# Editing a nanobody against a Priestia HPr domain-containing protein

The starting design was a 123-residue nanobody (VHH) directed at an HPr domain-containing protein from Priestia. All structures and binding outcomes described here were predicted by computation, and none was measured in an experiment.

Target sequence: MKHIISYKIHLPTFTLRKTLELYQLCQTIESKIYLIANGRTCEVNHLPKLVSFILTLKCRNILIVLEGKEAPSDKEQMNHFFKQQKRRCPA

Starting design: EVQLLESGGGEVQPGGSLRLSCAASGFTFSDYLMSWYRQAPGKQREWVSTIFSSGSTNYAESVKGRFTISRDNAKNTLYLQMSSLRAEDTAVYYCAKKGASLFDLSFSKEYYWGQGTLVTVKP

The two are predicted to dock like this:
């Protein structure tokens, strides 16, 4: 059974290294991953497209969508990667 | 050809420590994120820890503070230092490499697993 899970995060300023780490992580989880911001959607499946999306973000509050059989478990890995930003983006 | 060979498993008392190793070959080890997973009898395989090519680390909540993942890129070896072991840590532990290199045109999600190494925490 496939699950669809979405949640908002505040994306901290990413270095190129952090962007590569995100891409690596997305290769290791089962779920398809979409980043959504400012009316734009980026499926994380092509490194130059991801880099371009990150570098051109105007608002760093983004929606993450996970779609897959293991989406709840994959969310755990993603959450630890992003170090949830409760203090920087209250409610 | 990707090969992953785990070692270091064994029997240990509660509260004890073990260090697992995973020798890797057949790919550019330093370019890849590496992970440990484990599977207890009758349960699904669960994620334990990840180390990125940068050296950054992530841990499942169940092992945070007790396990330390590390890598030695010169030796193409992944490690898991386990301490404060509990009965629920009893499982076969697997070293995992996933995907193609960062610059591969395909976005592969194939897992490569080792054969596993058994860790038994005896009462």
């Amino acid at each position: 059974m496939k699950h669809i899970i979405s949640y908002k995060i505040h994306l901290p300023t990413f270095t190129l290294r952090k962007t590569l780490e995100l891409y690596q992580l997305c290769q290791t989880i089962e779920s398809k991953i979409y980043l959504i911001a400012n009316g734009r959607t980026c499926e994380v499946n092509h490194l130059p497209k991801l880099v371009s999306f990150i570098l051109t973000l105007k608002c760093r509050n983004i929606l993450i969508v996970l779609e897959g059989k293991e989406a709840p478990s994959d969310k755990e890995q993603m959450n630890h990667f992003f170090k949830q930003q409760k203090r920087r983006c209250p409610a | 050809e990707v090969q992953l060979l785990e070692s270091g498993g064994g029997e240990v008392q509660p509260g004890g420590s073990l260090r697992l190793s995973c020798a890797a070959s057949g790919f550019t080890f330093s370019d890849y994120l590496m992970s440990w997973y484990r599977q207890a009898p009758g349960k699904q395989r669960e994620w334990v820890s990840t180390i990125f090519s940068s050296g950054s680390t992530n841990y499942a909540e169940s092992v945070k503070g007790r396990f330390t993942i590390s890598r030695d890129n010169a030796k193409n070896t992944l490690y898991l230092q386990m301490s404060s072991l509990r009965a629920e840590d009893t499982a076969v532990y697997y070293c995992a490499k996933k995907g193609a290199s960062l610059f591969d045109l395909s976005f592969s999600k194939e897992y490569y697993w080792g054969q596993g190494t058994l860790v038994t925490v005896k009462p």

Residues are numbered sequentially along each chain, without an antibody numbering scheme. The binder lay across the target helix spanning R17 to T28, meeting it with L33 of CDR1, F52 of CDR2 and L102 of CDR3. Its framework residues Y37 and W47 faced another helical stretch, around target Q77 and H80. Further along CDR3, F107 rested between target Y23 and N45, while K109 reached the target loop around I29. Each candidate was made from the running best and compared with it.

## CDR2 and the CDR3 loop

The first candidate carried T57Y, at a CDR2 threonine with no consistent target contact. Predicted binding was about the same, and the starting design remained the running best. The tyrosine found no lasting partner either, suggesting that this side chain mattered little to the interface.

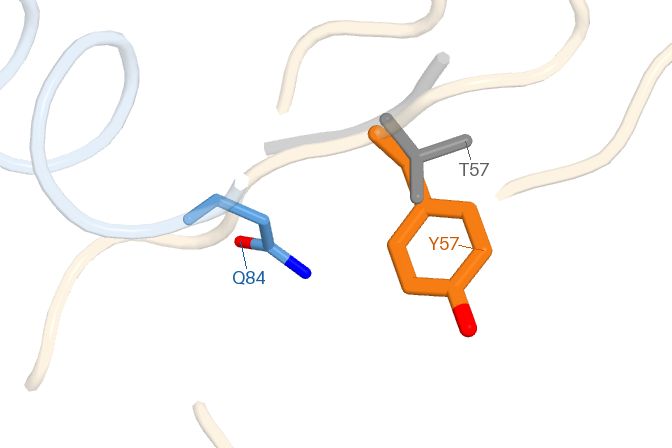
T57Y near target Q84, with the old side chain in gray, the new one in orange and the target in blue. Each close-up shows one of several predicted models, with close polar atoms joined by dashes; some don't hold up in repeat predictions, and the text doesn't count them.

S53A removed a CDR2 hydroxyl that hydrogen-bonded to target Q24. The modelled interaction was essentially unchanged, and the edit was not kept. Alanine made no regular contact, while hydrogen bonds elsewhere were both gained and lost. The serine's bond appeared dispensable.

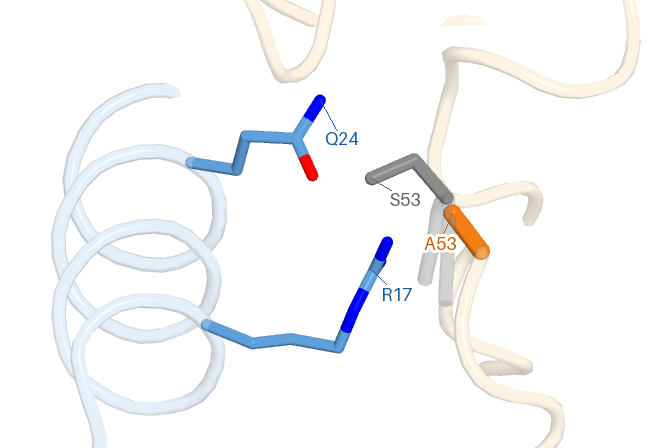
S53A with target R17 and Q24.

In CDR3, G99L replaced a glycine that only grazed target Q27. This candidate underperformed in silico and was dropped. It could not be placed reliably on the target, so contacts offered no explanation, although leucine may have crowded or restricted the loop.

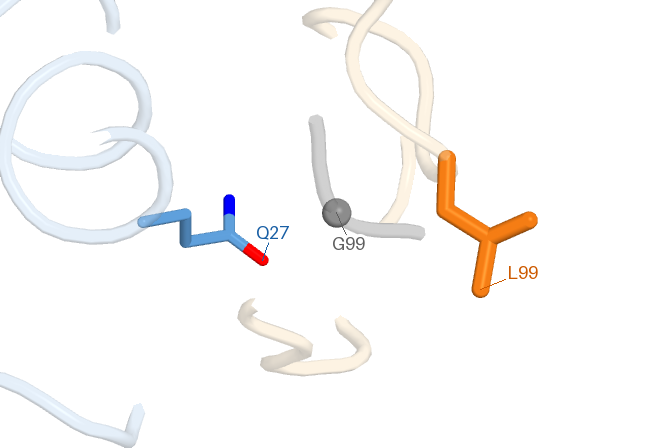
G99L beside target Q27.

K109L changed the CDR3 lysine that hydrogen-bonded to the backbone of target C26, I29 and S31. The candidate was predicted to bind worse, so lysine stayed. Its binding geometry was uncertain, but a leucine side chain cannot donate hydrogen bonds to backbone carbonyls, a plausible cause of the loss.

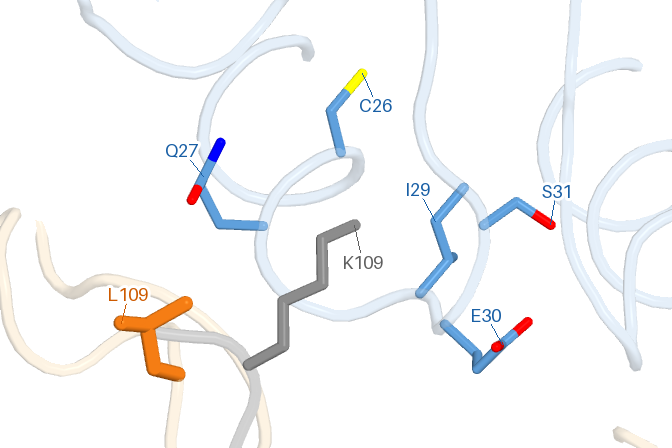
K109L with target C26, Q27 and I29 to S31.

Back in CDR2, S56N altered a serine hydrogen-bonded to target E21. It performed on a par with the running best in silico and was not adopted. Asparagine only brushed target K18, E21 and Q84. Backbone hydrogen bonds that appeared elsewhere may have offset the lost bond.

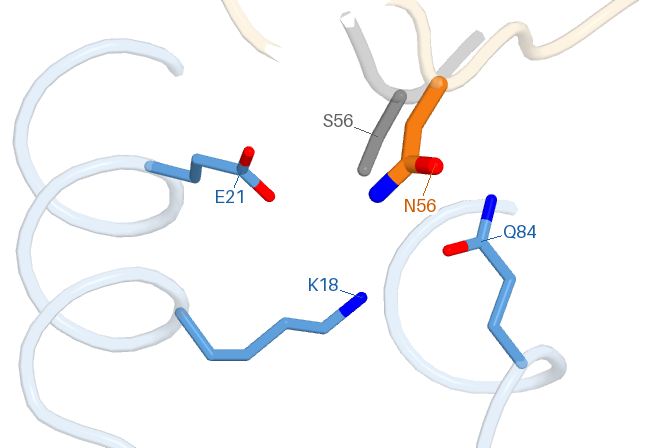
S56N among target K18, E21 and Q84.

F107S removed the CDR3 ring that lay against target Y23, C26, Q27, V44 and N45. The modelled interaction got weaker, and the edit was discarded. No dependable arrangement of the complex emerged. A small polar serine probably could not cover this partly hydrophobic patch.

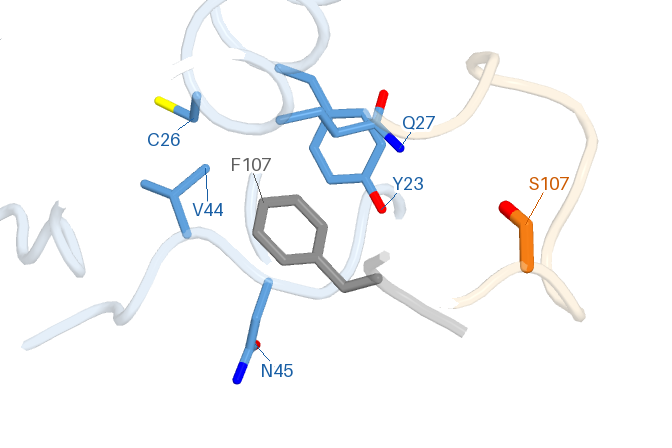
F107S laid onto the earlier design's pose, with target Y23, C26, Q27, V44 and N45.

## CDR3 along target Y23 to S31

A100G took the methyl group from a CDR3 alanine in marginal contact with target Q27. This candidate was predicted to bind better and became the running best. The G100 backbone hydrogen-bonded to target Q24 and Q27, and the backbones of binder L105 and S108 gained bonds to target Y23 and Q27, respectively. Binder S53 lost its bond to target Q24. Glycine's small size and conformational freedom may have let the loop settle against the helix.

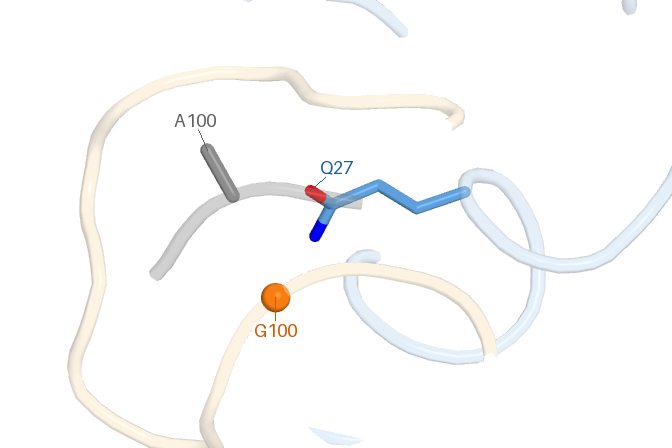
A100G beside target Q27.

On that background, D104Y replaced a CDR3 aspartate that lightly touched target Y23. Computed binding held level, and the edit was left behind. The Y104 backbone bonded to target Y23, and binder L105 formed a main-chain hydrogen bond with target L47. Additional contacts thus did not guarantee a better prediction.

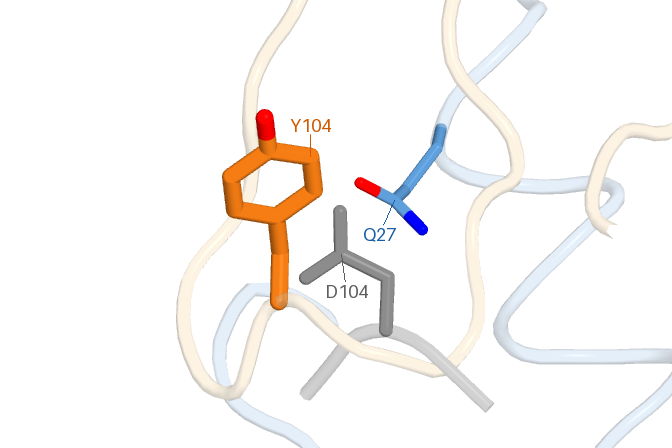
D104Y with target Q27.

G99Q put a long polar side chain on the glycine that skimmed target Q27. The candidate underperformed the running best in silico and was set aside. Glutamine found no stable partner, and binder Y37, W47 and L102 lost contacts with target Q77, E76 and L20, respectively. Since leucine had also fared poorly, the position seemed to need smallness or flexibility, whatever the polarity of the replacement.

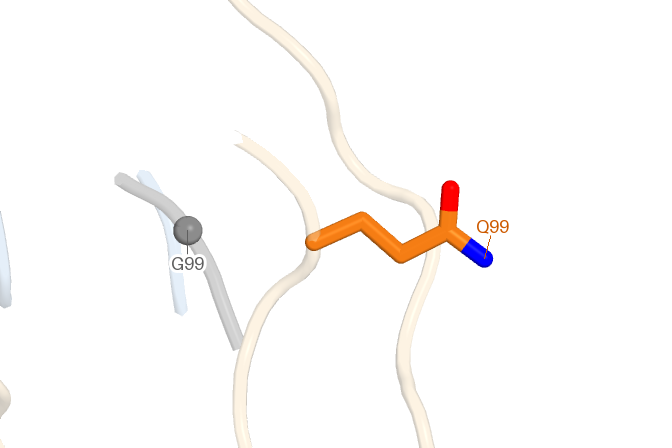
G99Q with the old binder laid onto the new pose and no target residue close enough to draw.

K109M exchanged the lysine, which leaned on target Q27 and bonded to the backbone of target C26, I29 and S31, for methionine. Predicted binding worsened, and the running best stood. The complex had no well-defined pose. Methionine approximates lysine's long, unbranched shape, so the result pointed to the charged amino group as the missing feature.

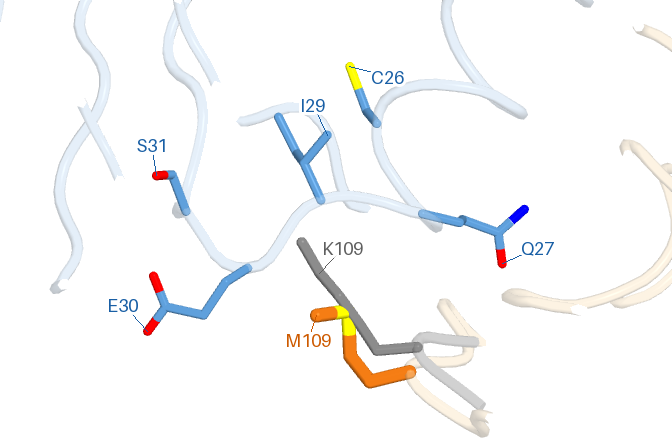
K109M with target C26, Q27 and I29 to S31.

K109G removed the same side chain from those partners altogether. Here the modelled interaction weakened, and the edit was not retained. Glycine made no persistent contact, and neighbouring S108 lost its backbone bond to target Q27, consistent with the lysine anchoring this stretch of CDR3.

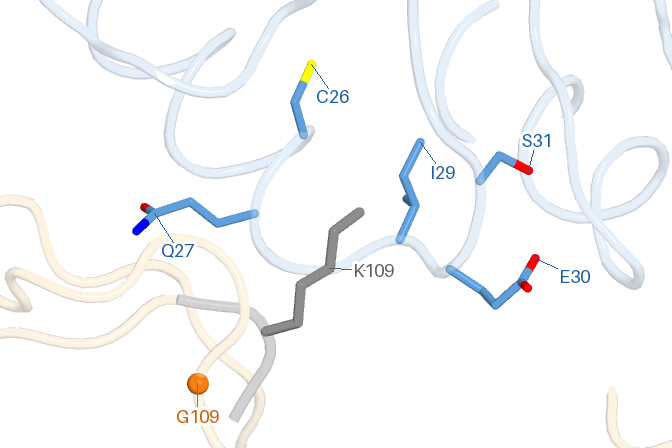
K109G with target C26, Q27 and I29 to S31.

## CDR1 and the CDR2 edge facing target H80

L33M/Y59H changed both the CDR1 leucine seated on target Q24, L25 and T28 and the CDR2 tyrosine whose backbone bonded to target H80. The pair was predicted to bind worse, and neither edit was carried forward. M33 and H59 preserved the contacts of their predecessors, leaving the decline unexplained and attributable to neither edit alone.

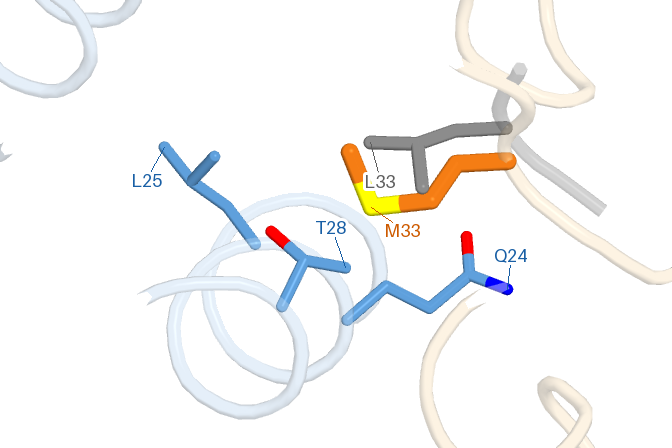
L33M, from L33M/Y59H, with target Q24, L25 and T28.

N58G removed a CDR2 side chain that rested against target H80. The candidate outperformed the running best in silico and took its place, now carrying N58G/A100G. Glycine made only faint contact with target H80, and no new interaction accounted for the gain. Relief of crowding, or of the cost of partly burying a polar amide, was one possibility.

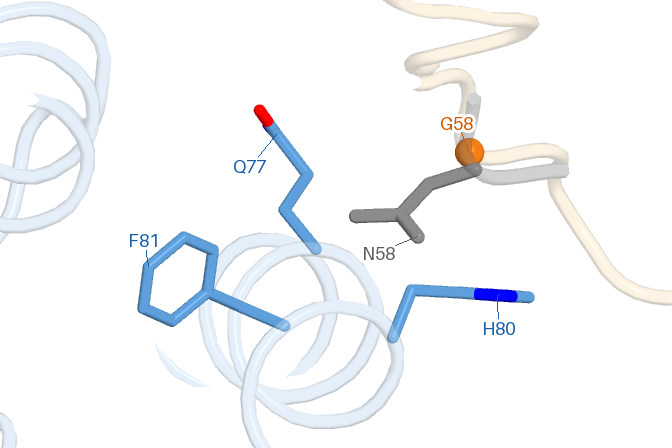
N58G with target Q77, H80 and F81.

## Around target Q27 and the flanking surfaces

S108N/Y111K combined edits in CDR3, where the S108 backbone bonded to target Q27 and Y111 had no sustained contact. The modelled interaction got stronger, and both edits joined the running best. N108 kept the backbone bond, while K111 formed a salt bridge with target E30. Pairing a positive charge with this acidic loop residue was a plausible source of the gain, although neither edit was tested alone.

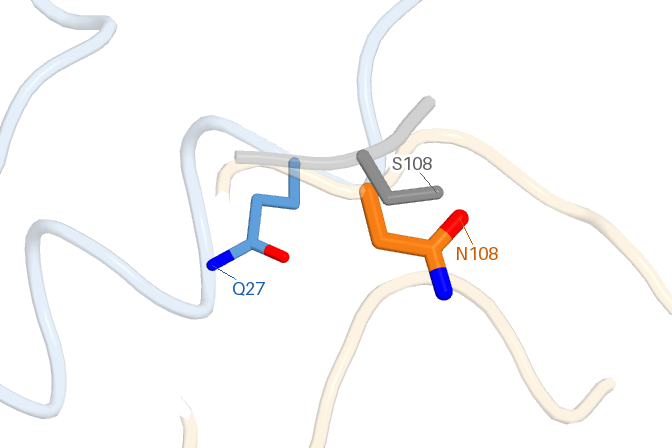
S108N, from S108N/Y111K, beside target Q27.

The next candidate carried L105Y/K109N. Binder L105 had touched target L47 and bonded through its backbone to target Y23, while K109 lay along target Q27 and bonded to the backbone of target I29 and S31. The candidate was predicted to bind far worse and was rejected. Y105 maintained the leucine's contacts, but N109 merely grazed target Q27. New contacts elsewhere, including a salt bridge from binder K98 to target E30, did not compensate. The short, neutral asparagine probably could not stand in for lysine, though the tyrosine may also have contributed.

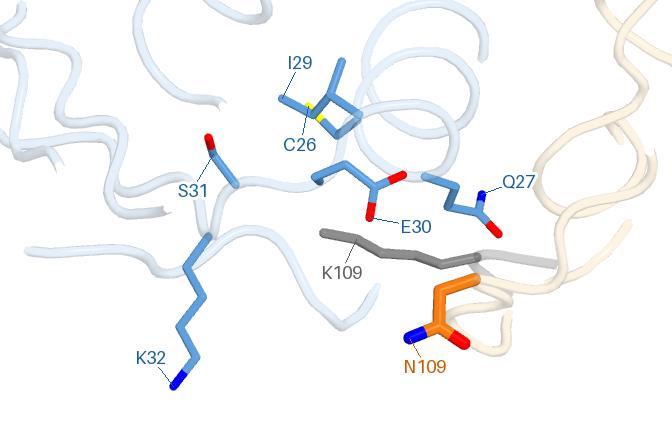
K109N, from L105Y/K109N, with target C26, Q27 and I29 to K32.

Y59Q/G100L altered residues that hydrogen-bonded through their backbones, Y59 to target H80 and G100 to target Q24 and Q27. It underperformed by a wide margin in silico, leaving the running best unchanged. Q59 scarcely reached target H80, whereas L100 kept the backbone bonds and pressed against target Q27. A cost of bulk at position 100 would fit the earlier preference for glycine over alanine, but could not be separated from the lost bond at position 59.

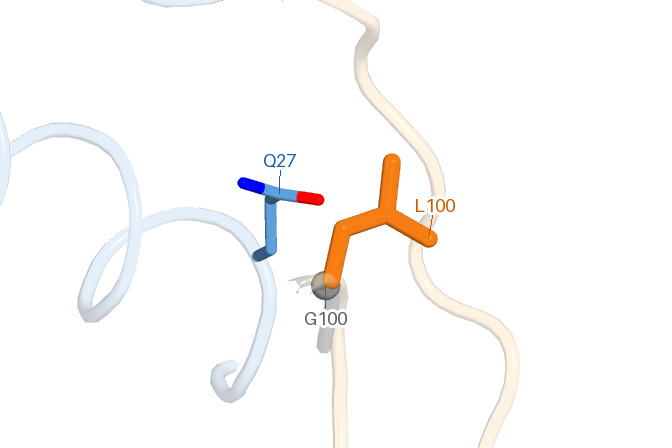
G100L, from Y59Q/G100L, beside target Q27.

K109P put proline in place of the lysine that reached past target Q27 to the backbone of target I29 and S31. The modelled interaction became much weaker, and lysine was retained. The binder's placement could not be established. Proline lacks the terminal amino group and also constrains the backbone, so it may have both released and distorted the loop.

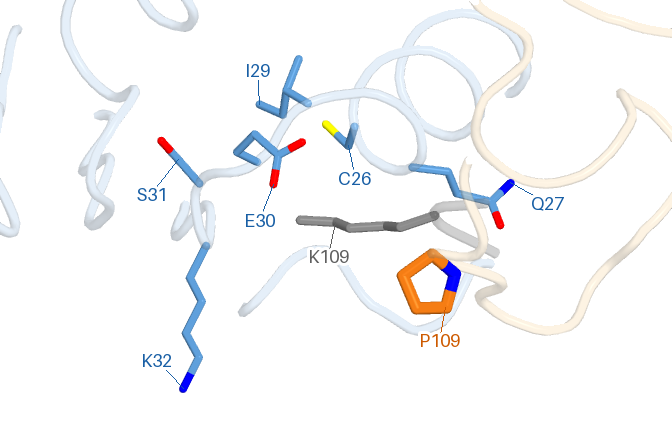
K109P with target C26, Q27 and I29 to K32.

F107I substituted a branched aliphatic side chain for the ring lying on target Y23, C26, Q27, V44 and N45. Predicted binding was far worse, and the edit was not taken up. Isoleucine kept most of these partners and added backbone bonds to target Y23 and N45, but no longer reached target V44. Binder L33, G100 and L105 also lost contacts with target L25, Q24 and L47, respectively. Together with F107S, this suggested that the patch needed the breadth of a ring and that hydrophobicity alone was insufficient.

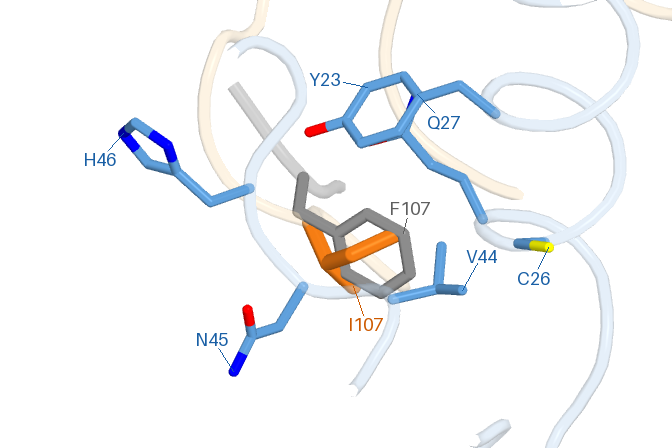
F107I with target Y23, C26, Q27 and V44 to H46.

## The interface as a whole

The best design overall carried N58G/A100G/S108N/Y111K. It was predicted to bind far better than the starting design, with moderate confidence in the modelled interface.

Final design: EVQLLESGGGEVQPGGSLRLSCAASGFTFSDYLMSWYRQAPGKQREWVSTIFSSGSTGYAESVKGRFTISRDNAKNTLYLQMSSLRAEDTAVYYCAKKGGSLFDLSFNKEKYWGQGTLVTVKP

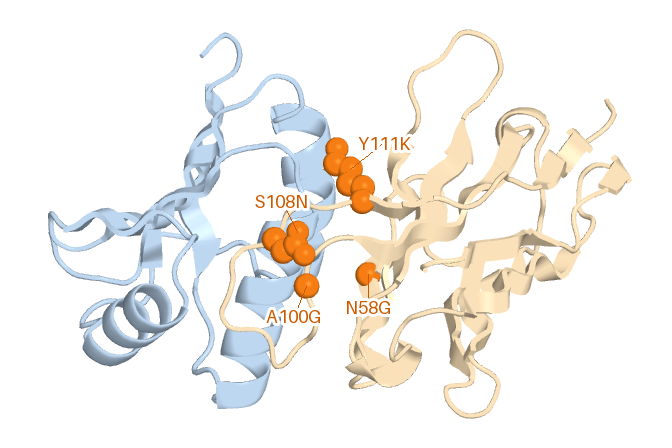
The final complex, with the target in pale blue, the binder in pale orange and the side chains that differ from the start as orange spheres.

In the final model, binder L33, F52 and L102 covered the target helix from L20 to T28, while binder Y37, W47 and the Y59 backbone engaged the target surface from E76 to H80. These hydrophobic and aromatic residues formed much of the interface, although none was edited in isolation.

The clearest preferences lay in CDR3. The predictions favored phenylalanine at binder position 107 to span the patch around target Y23 and V44, and lysine at 109 to donate hydrogen bonds to the backbone of target I29 and S31. They favored glycine at 99 and 100 near target Q27, as well as at CDR2 position 58 opposite target H80. Lysine at 111, facing target E30, was favored in combination with asparagine at 108, whereas the edits tried at 53, 56, 57 and 104 made little difference. The predictions argued against adding bulk at the glycines, giving up the ring at 107 or placing an uncharged residue at 109.